Q: What chemical problem does this site on UDP-N-acetylmuramoyl-tripeptide--D-alanyl-D-alanine ligase from Candidatus Venteria ishoeyi pose?

A: It mixes greasy side chains with arginines and polar amides, so a binder must cover nonpolar surface without stranding polar groups. Every structure and binding effect described here is computed, not measured.

Q: Take these sequences.

Target: MAGRLQAQAGLRNSRIFDDSYNANPGSLKAGLNVLANCPTPRRLVLGDMLELGEQAQELHAQVGQLAKQAGIERVLTLGELSLAATENFGSNAQHFSDKTALIAHLQQTLPENCQVLIKGSRGSAMEQVVRQLKIEPENG

Starting 65-residue minibinder: MSEKKLTFEEMVAKARKVADEAGELDLFFFAMYAMAAKNNGGKKLSPELIREFEEEYEKYKKENQ

The predicted pose of the binder on its target:
């Protein structure tokens, strides 16, 4: 299995950073700060991070707040826990309850040259979002 | 400070520090990418440079196994 967070080529010359397998709550702030240091535009796509115990609700809310503070332009969320990130991020965040709708929205609206961080736990299957945004060589 | 770009070795050292301090190996590559993209004025990175980052990332992962 290739390493997580390696840049993958995506639609409209985007770069997709896959952090969808097993999110580490101890590194949430560091990962968001790295995304914020990438060239604009940047997107965070957040599925539920599972197995976080009693602090799950607060950690998801913190992701939204940290993304806002870091200057990330837009957050898209999927799942019951991730709604808290949408609420704390505020404007330019959008919540989805349906993965297919999230994928279609990203496919339709992703800007050129976007840096996309996709976060979640394995149980949230956010690698499906990664798969639908990345490009594979048709001729090679 | 002047307009001096980070050298490749400087980027590797900084990426190691970011990943070590966060306790997350995979942040090494992400940090490398972010710094290189900034060095390049936001322009697309060459496949050759990306391959060099992947090689450094593999070395880093082996050192931490």
């Amino acid at each position: 299995m290739a390493g997580r967070l390696q840049a993958q080529a995506g639609l409209r010359n985007s770069r997709i950073f896959d952090d969808s397998y097993n999110a580490n709550p101890g590194s949430l702030k560091a990962g968001l700060n790295v995304l914020a240091n990438c060239p604009t535009p940047r997107r965070l796509v957040l599925g539920d991070m599972l197995e976080l115990g009693e602090q799950a609700q607060e950690l998801h809310a913190q992701v939204g707040q940290l993304a806002k503070q870091a200057g990330i332009e837009r957050v898209l969320t999927l799942g019951e826990l991730s709604l808290a990130a949408t609420e704390n991020f505020g404007s330019n965040a959008q919540h989805f309850s349906d993965k297919t709708a999230l994928i279609a929205h990203l496919q339709q609206t992703l800007p050129e040259n976007c840096q996309v961080l996709i976060k979640g736990s394995r149980g949230s299957a956010m690698e499906q979002v990664v798969r639908q945004l990345k490009i594979e060589p048709e001729n090679g | 400070m002047s307009e001096k770009k980070l050298t490749f070795e400087e980027m590797v050292a900084k990426a190691r520090k970011v990943a070590d301090e966060a306790g997350e190996l995979d942040l090494f590559f992400f940090a490398m990418y972010a710094m290189a993209a900034k060095n390049n004025g936001g322009k697309k990175l060459s496949p050759e440079l990306i391959r060099e980052f992947e090689e450094e990332y593999e070395k880093y992962k082996k050192e931490n196994q």

The first candidate combines p.Phe29Glu and p.Phe30Ile in the binder's second helix. What happens?

A: Phe29 rests on target Gln6 and Ala7, and Phe30 on target Leu5, Phe17, Val34, Leu35 and Leu117. Predicted binding is sharply reduced, with no reliable pose. Losing aromatic surface probably hurts, though the pair's effects cannot be separated here.

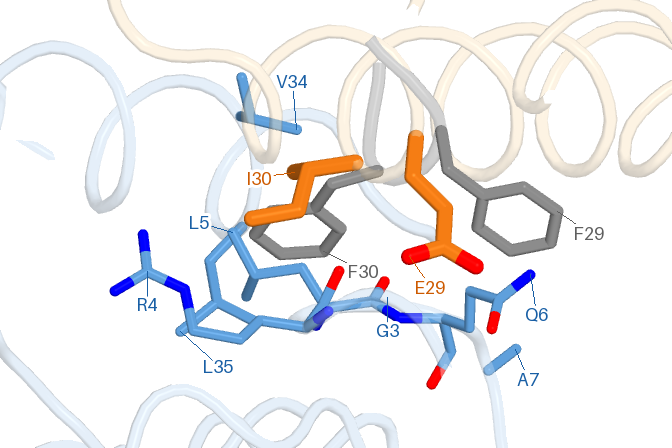
p.Phe29Glu and p.Phe30Ile overlaid on the earlier pose near target Leu5, Gln6 and Val34, with old side chains gray, new ones orange and target residues blue. In every panel, a dashed line is a polar contact in that particular model; only those that persist from model to model count as bonds in the text.

Q: What about p.Leu27Met?

A: Leu27, in the same helix, touches target Ala30. The candidate scores below the starting design, and its placement is uncertain. Flexible methionine may fit less snugly than branched leucine.

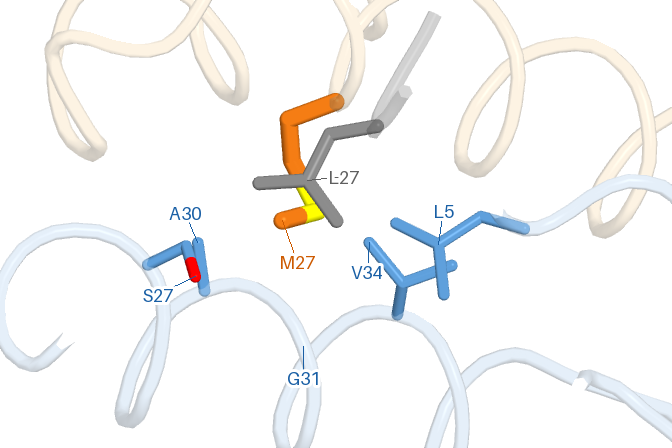
p.Leu27Met near target Leu5, Ala30 and Val34.

Q: And p.Val18Met with p.Glu54Gln?

A: Val18 in the first helix grazes target Val34, and Glu54 in the third grazes target Gln6. The pair is expected to hurt badly. No dependable pose emerges, which such faint contacts do not explain.

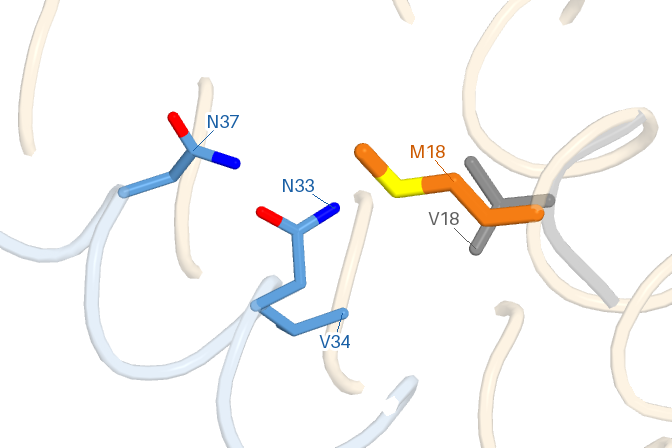
p.Val18Met near target Asn33, Val34 and Asn37.

Q: How does p.Glu24Gln with p.Phe30Glu fare?

A: Glu24, in a loop, forms a salt bridge with target Arg4, hydrogen-bonds to target Asn24 and touches target Ser27, while Phe30 covers the hydrophobic patch. This is predicted to be strongly deleterious, leaving the pose unresolved. Removing Arg4's partner and putting charge on a greasy surface could each contribute.

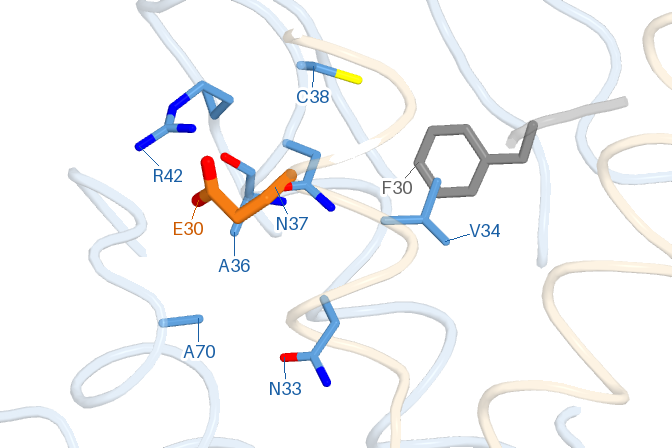
p.Phe30Glu overlaid on the earlier pose, with target Val34, Asn37 and Cys38.

Q: What does p.Gly42Val do?

A: Gly42 lies in a binder loop, just brushing target Pro39. Valine is predicted to weaken binding greatly, and no clear pose remains. The loop may need a backbone shape that glycine adopts easily.

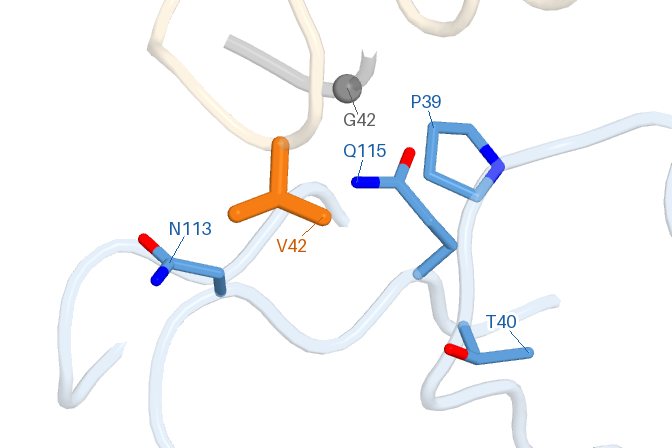
p.Gly42Val near target Pro39, Thr40 and Asn113.

Q: And p.Asp26Asn with p.Glu54Asp?

A: Asp26, in the second helix, lies against target Arg4 and Leu5, forming a salt bridge with the arginine; Glu54 skims target Gln6. Predicted binding is reduced. Asn26 hardly reaches those partners, and Asp54 has no steady contact. Binder Tyr33, Ala34 and Tyr57 also lose packing on target Arg15, Cys38 and Gln6, respectively. The lost charge pair is a plausible cause, but is not isolated.

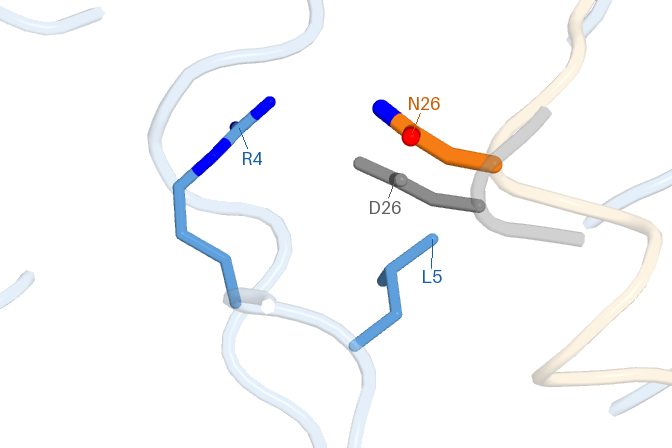
p.Asp26Asn beside target Arg4 and Leu5.

Q: What about p.Asp26Ser with p.Phe29Leu?

A: These replace that salt-bridging aspartate and the ring lying on target Gln6 and Ala7. The candidate scores far below the starting design and has no trustworthy pose. Lost charge, reduced packing or both may be responsible.

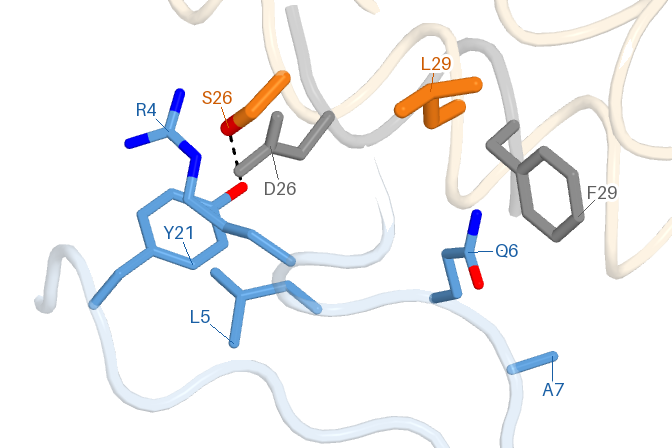
p.Asp26Ser and p.Phe29Leu near target Arg4, Leu5, Gln6 and Ala7.

Q: And p.Phe30Ile alone?

A: Phe30 spans the target patch around Phe17 and Val34. Isoleucine is expected to hurt severely, with no settled pose. Being hydrophobic is apparently insufficient: the patch seems to need the ring's reach and flat shape.

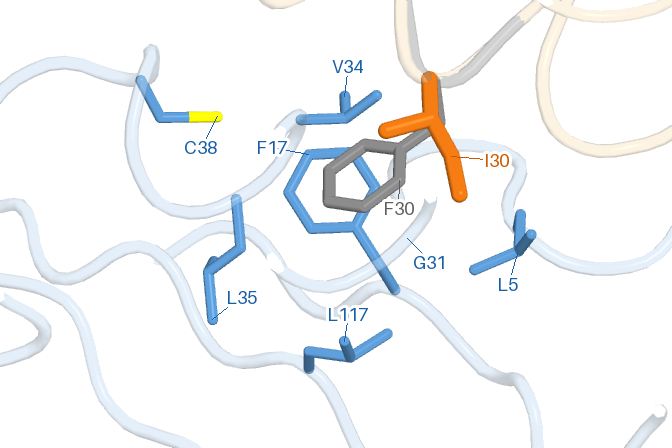
p.Phe30Ile overlaid on the earlier pose near target Phe17, Val34, Leu35 and Leu117.

Q: How does p.Glu24Asp with p.Lys44Gln fare?

A: Glu24 engages target Arg4, Asn24 and Ser27, while Lys44, in a loop, sits near the like-charged target Arg15. The pair is predicted to be beneficial and is carried forward as the best design so far. Asp24 touches and hydrogen-bonds to Ser27, though the Arg4 and Asn24 interactions are absent here. Gln44 hydrogen-bonds to Arg15. Replacing repulsion with a hydrogen bond probably helps, but neither substitution can take sole credit.

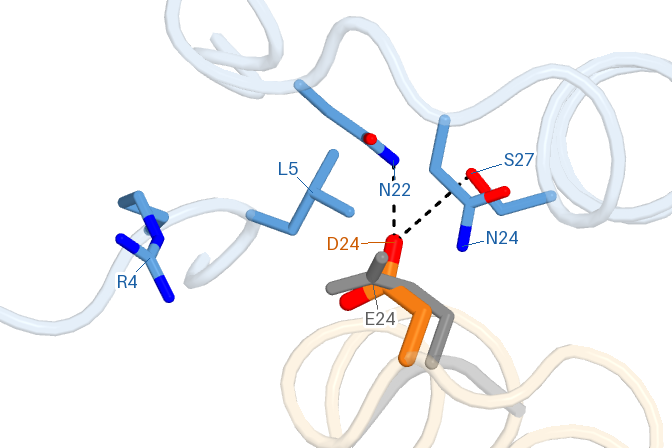
p.Glu24Asp near target Arg4, Asn24 and Ser27.

Q: From there, what does p.Asp24Pro do?

A: Asp24 holds target Ser27 through packing and a hydrogen bond. Predicted binding is greatly reduced, and the pose becomes uncertain. Proline's side chain cannot make that bond and may distort the loop.

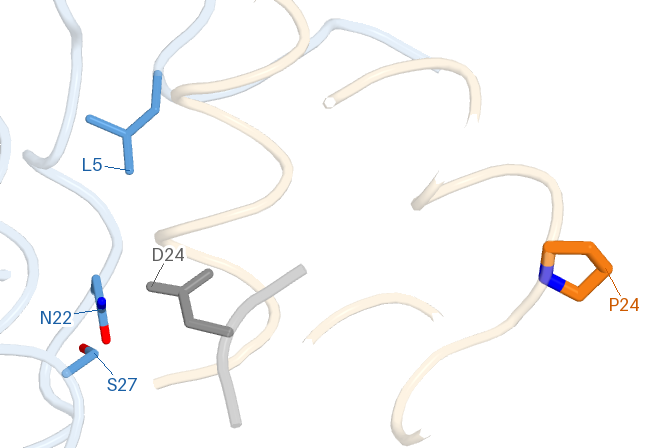
p.Asp24Pro overlaid on the earlier pose near target Leu5, Asn22 and Ser27.

Q: And p.Glu54Pro?

A: Glu54 only brushes target Gln6. The substitution is predicted to be highly deleterious. Pro54 still brushes Gln6, but binder Ala22 loses contact with target Ser27. Proline may disturb the third helix, with effects spreading across the binder.

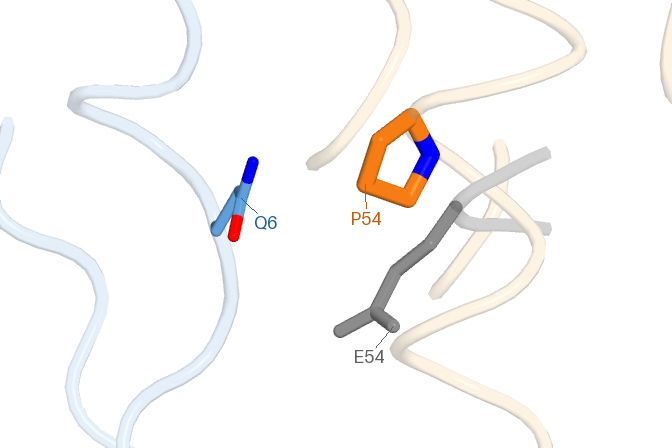
p.Glu54Pro beside target Gln6.

Q: What about p.Lys38Tyr?

A: Lys38, in the second helix, lightly touches target Asn37. The candidate scores far below the best design so far. Tyr38 merely grazes target Asn37 and Pro39, so the contacts leave the drop unexplained.

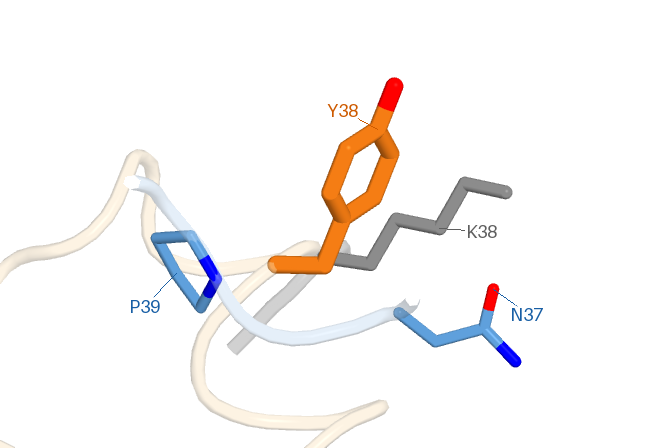
p.Lys38Tyr near target Asn37 and Pro39.

Q: And p.Leu27Phe with p.Phe29Leu?

A: Leu27 rests on target Ala30, and Phe29 on target Gln6. Together the substitutions are predicted to weaken binding. Phe27 meets target Leu5, Ser27, Ala30 and Gly31, Leu29 shifts to target Ala2, and binder Phe30 gains target Gly31. However, binder Ala22 and Asp24 lose their hold on Ser27. The new packing may come at the cost of displacing that region.

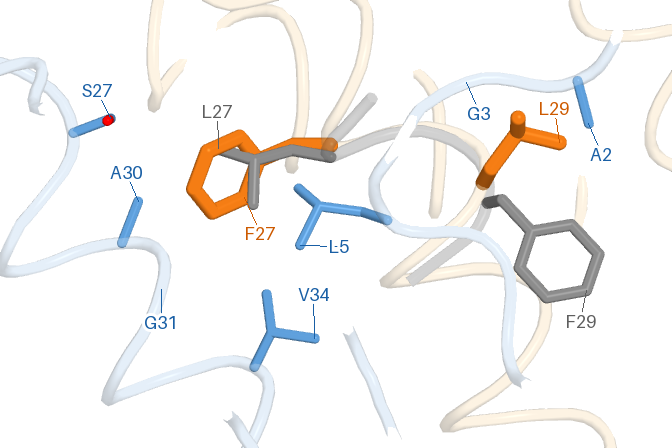
p.Leu27Phe and p.Phe29Leu near target Ala2, Leu5, Ser27 and Ala30.

Q: How about p.Phe30His with p.Glu54Ala?

A: Phe30 fills the hydrophobic patch, whereas Glu54 hardly meets target Gln6. Predicted binding is steeply reduced, without a credible pose. Histidine's smaller, polar ring probably suits the patch poorly, although Ala54 may contribute.

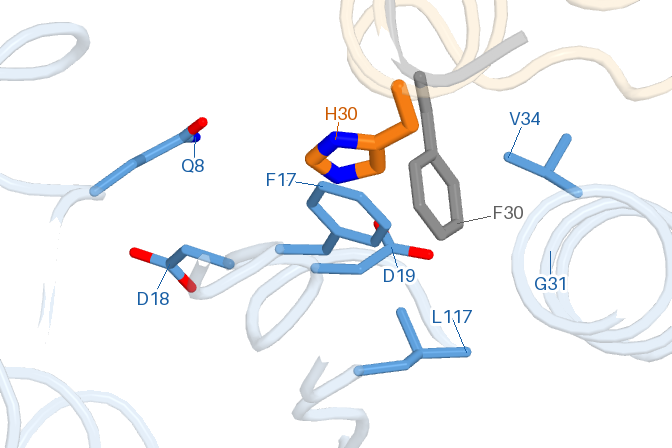
p.Phe30His near target Phe17, Val34 and Leu117.

Q: What does p.Leu27Trp do?

A: Leu27 sits against target Ala30. Tryptophan is expected to hurt substantially, and the binder has no reliable placement. Taken with methionine and phenylalanine, this suggests limited room for longer or bulkier side chains.

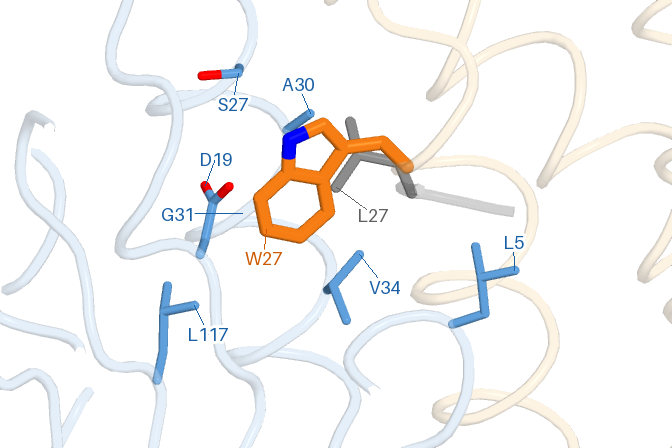
p.Leu27Trp near target Leu5, Ala30 and Gly31.

Q: And p.Tyr33Gln with p.Ala34Gln?

A: In the second helix, Tyr33 lies on target Ala7, Arg15 and Phe17, and Ala34 on target Cys38. The pair is predicted to weaken binding drastically, leaving the pose in doubt. Gln33 gives up aromatic packing, while Gln34 may crowd a close approach.

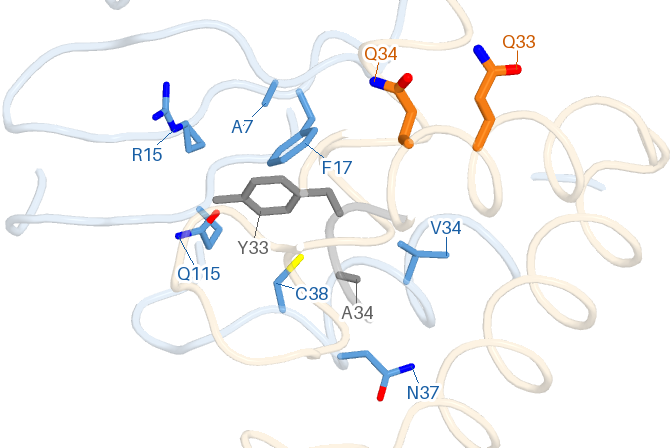
p.Tyr33Gln and p.Ala34Gln overlaid on the earlier pose near target Arg15, Phe17 and Cys38.

Q: What about p.Gln44Ser with p.Tyr57Asp?

A: Gln44 hydrogen-bonds to target Arg15, and Tyr57, in the third helix, leans on target Gln6. This scores below the best design so far. Neither new residue keeps a steady contact. Binder Ala31 gains target Val34, but binder Phe30 loses target Leu5. Both shorter side chains probably fail to reach their partners.

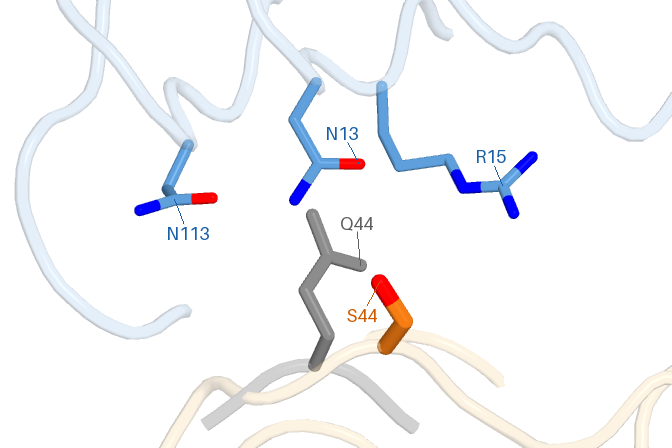
p.Gln44Ser near target Asn13, Arg15 and Asn113.

Q: And p.Phe53Leu?

A: Phe53, in the third helix, has no stable contact with the target. Predicted binding is greatly improved, and the substitution is kept. Leu53 makes no steady contact either, but binder Ala31 now packs against target Val34, and binder Lys38 against target Asn37, hydrogen-bonding to its backbone. The effect appears indirect: leucine may let the binder's helices settle into a closer fit.

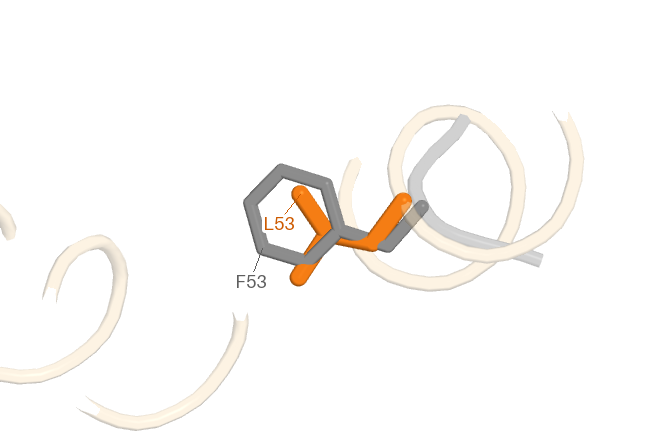
p.Phe53Leu, with no target residue close enough to be drawn.

Q: Which design is best overall?

A: The one carrying p.Glu24Asp, p.Lys44Gln and p.Phe53Leu. It scores far above the starting design, with a confidently predicted interface in which Asp24 also forms a salt bridge with target Arg4.

Final sequence: MSEKKLTFEEMVAKARKVADEAGDLDLFFFAMYAMAAKNNGGKQLSPELIRELEEEYEKYKKENQ

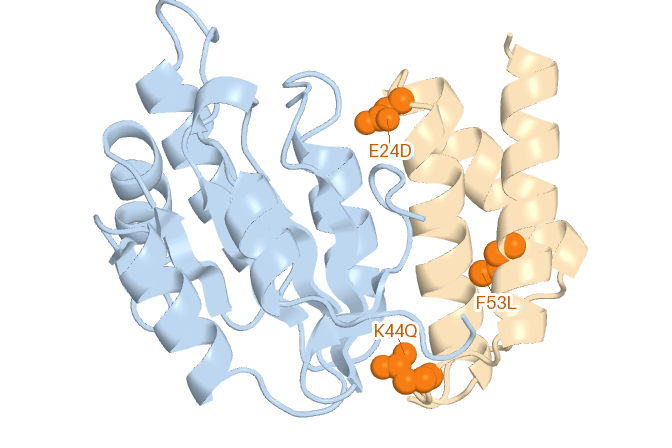
The final complex, with the target pale blue, the binder pale orange and side chains that differ from the start as orange spheres.

Q: What does this target want from a binder?

A: The predictions favor a helix presenting phenylalanine at binder position 30 to target Leu5, Phe17, Val34, Leu35 and Leu117. Around it, they favor leucine at 27, aromatic rings at 29 and 33, and small alanines at 31, 34 and 37. At the edges, binder Asp24 and Asp26 answer target Arg4, neutral Gln44 meets target Arg15, Lys38 reaches target Asn37, and Tyr57 covers target Gln6. Many of these preferences rest on paired substitutions or modelled contacts alone. Behind the interface, leucine is favored over phenylalanine at 53.

The predictions argue against smaller or polar residues at binder position 30, extra bulk at 27, tyrosine at 38, valine in place of Gly42, proline at 24 or 54, and probably positive charge beside target Arg15.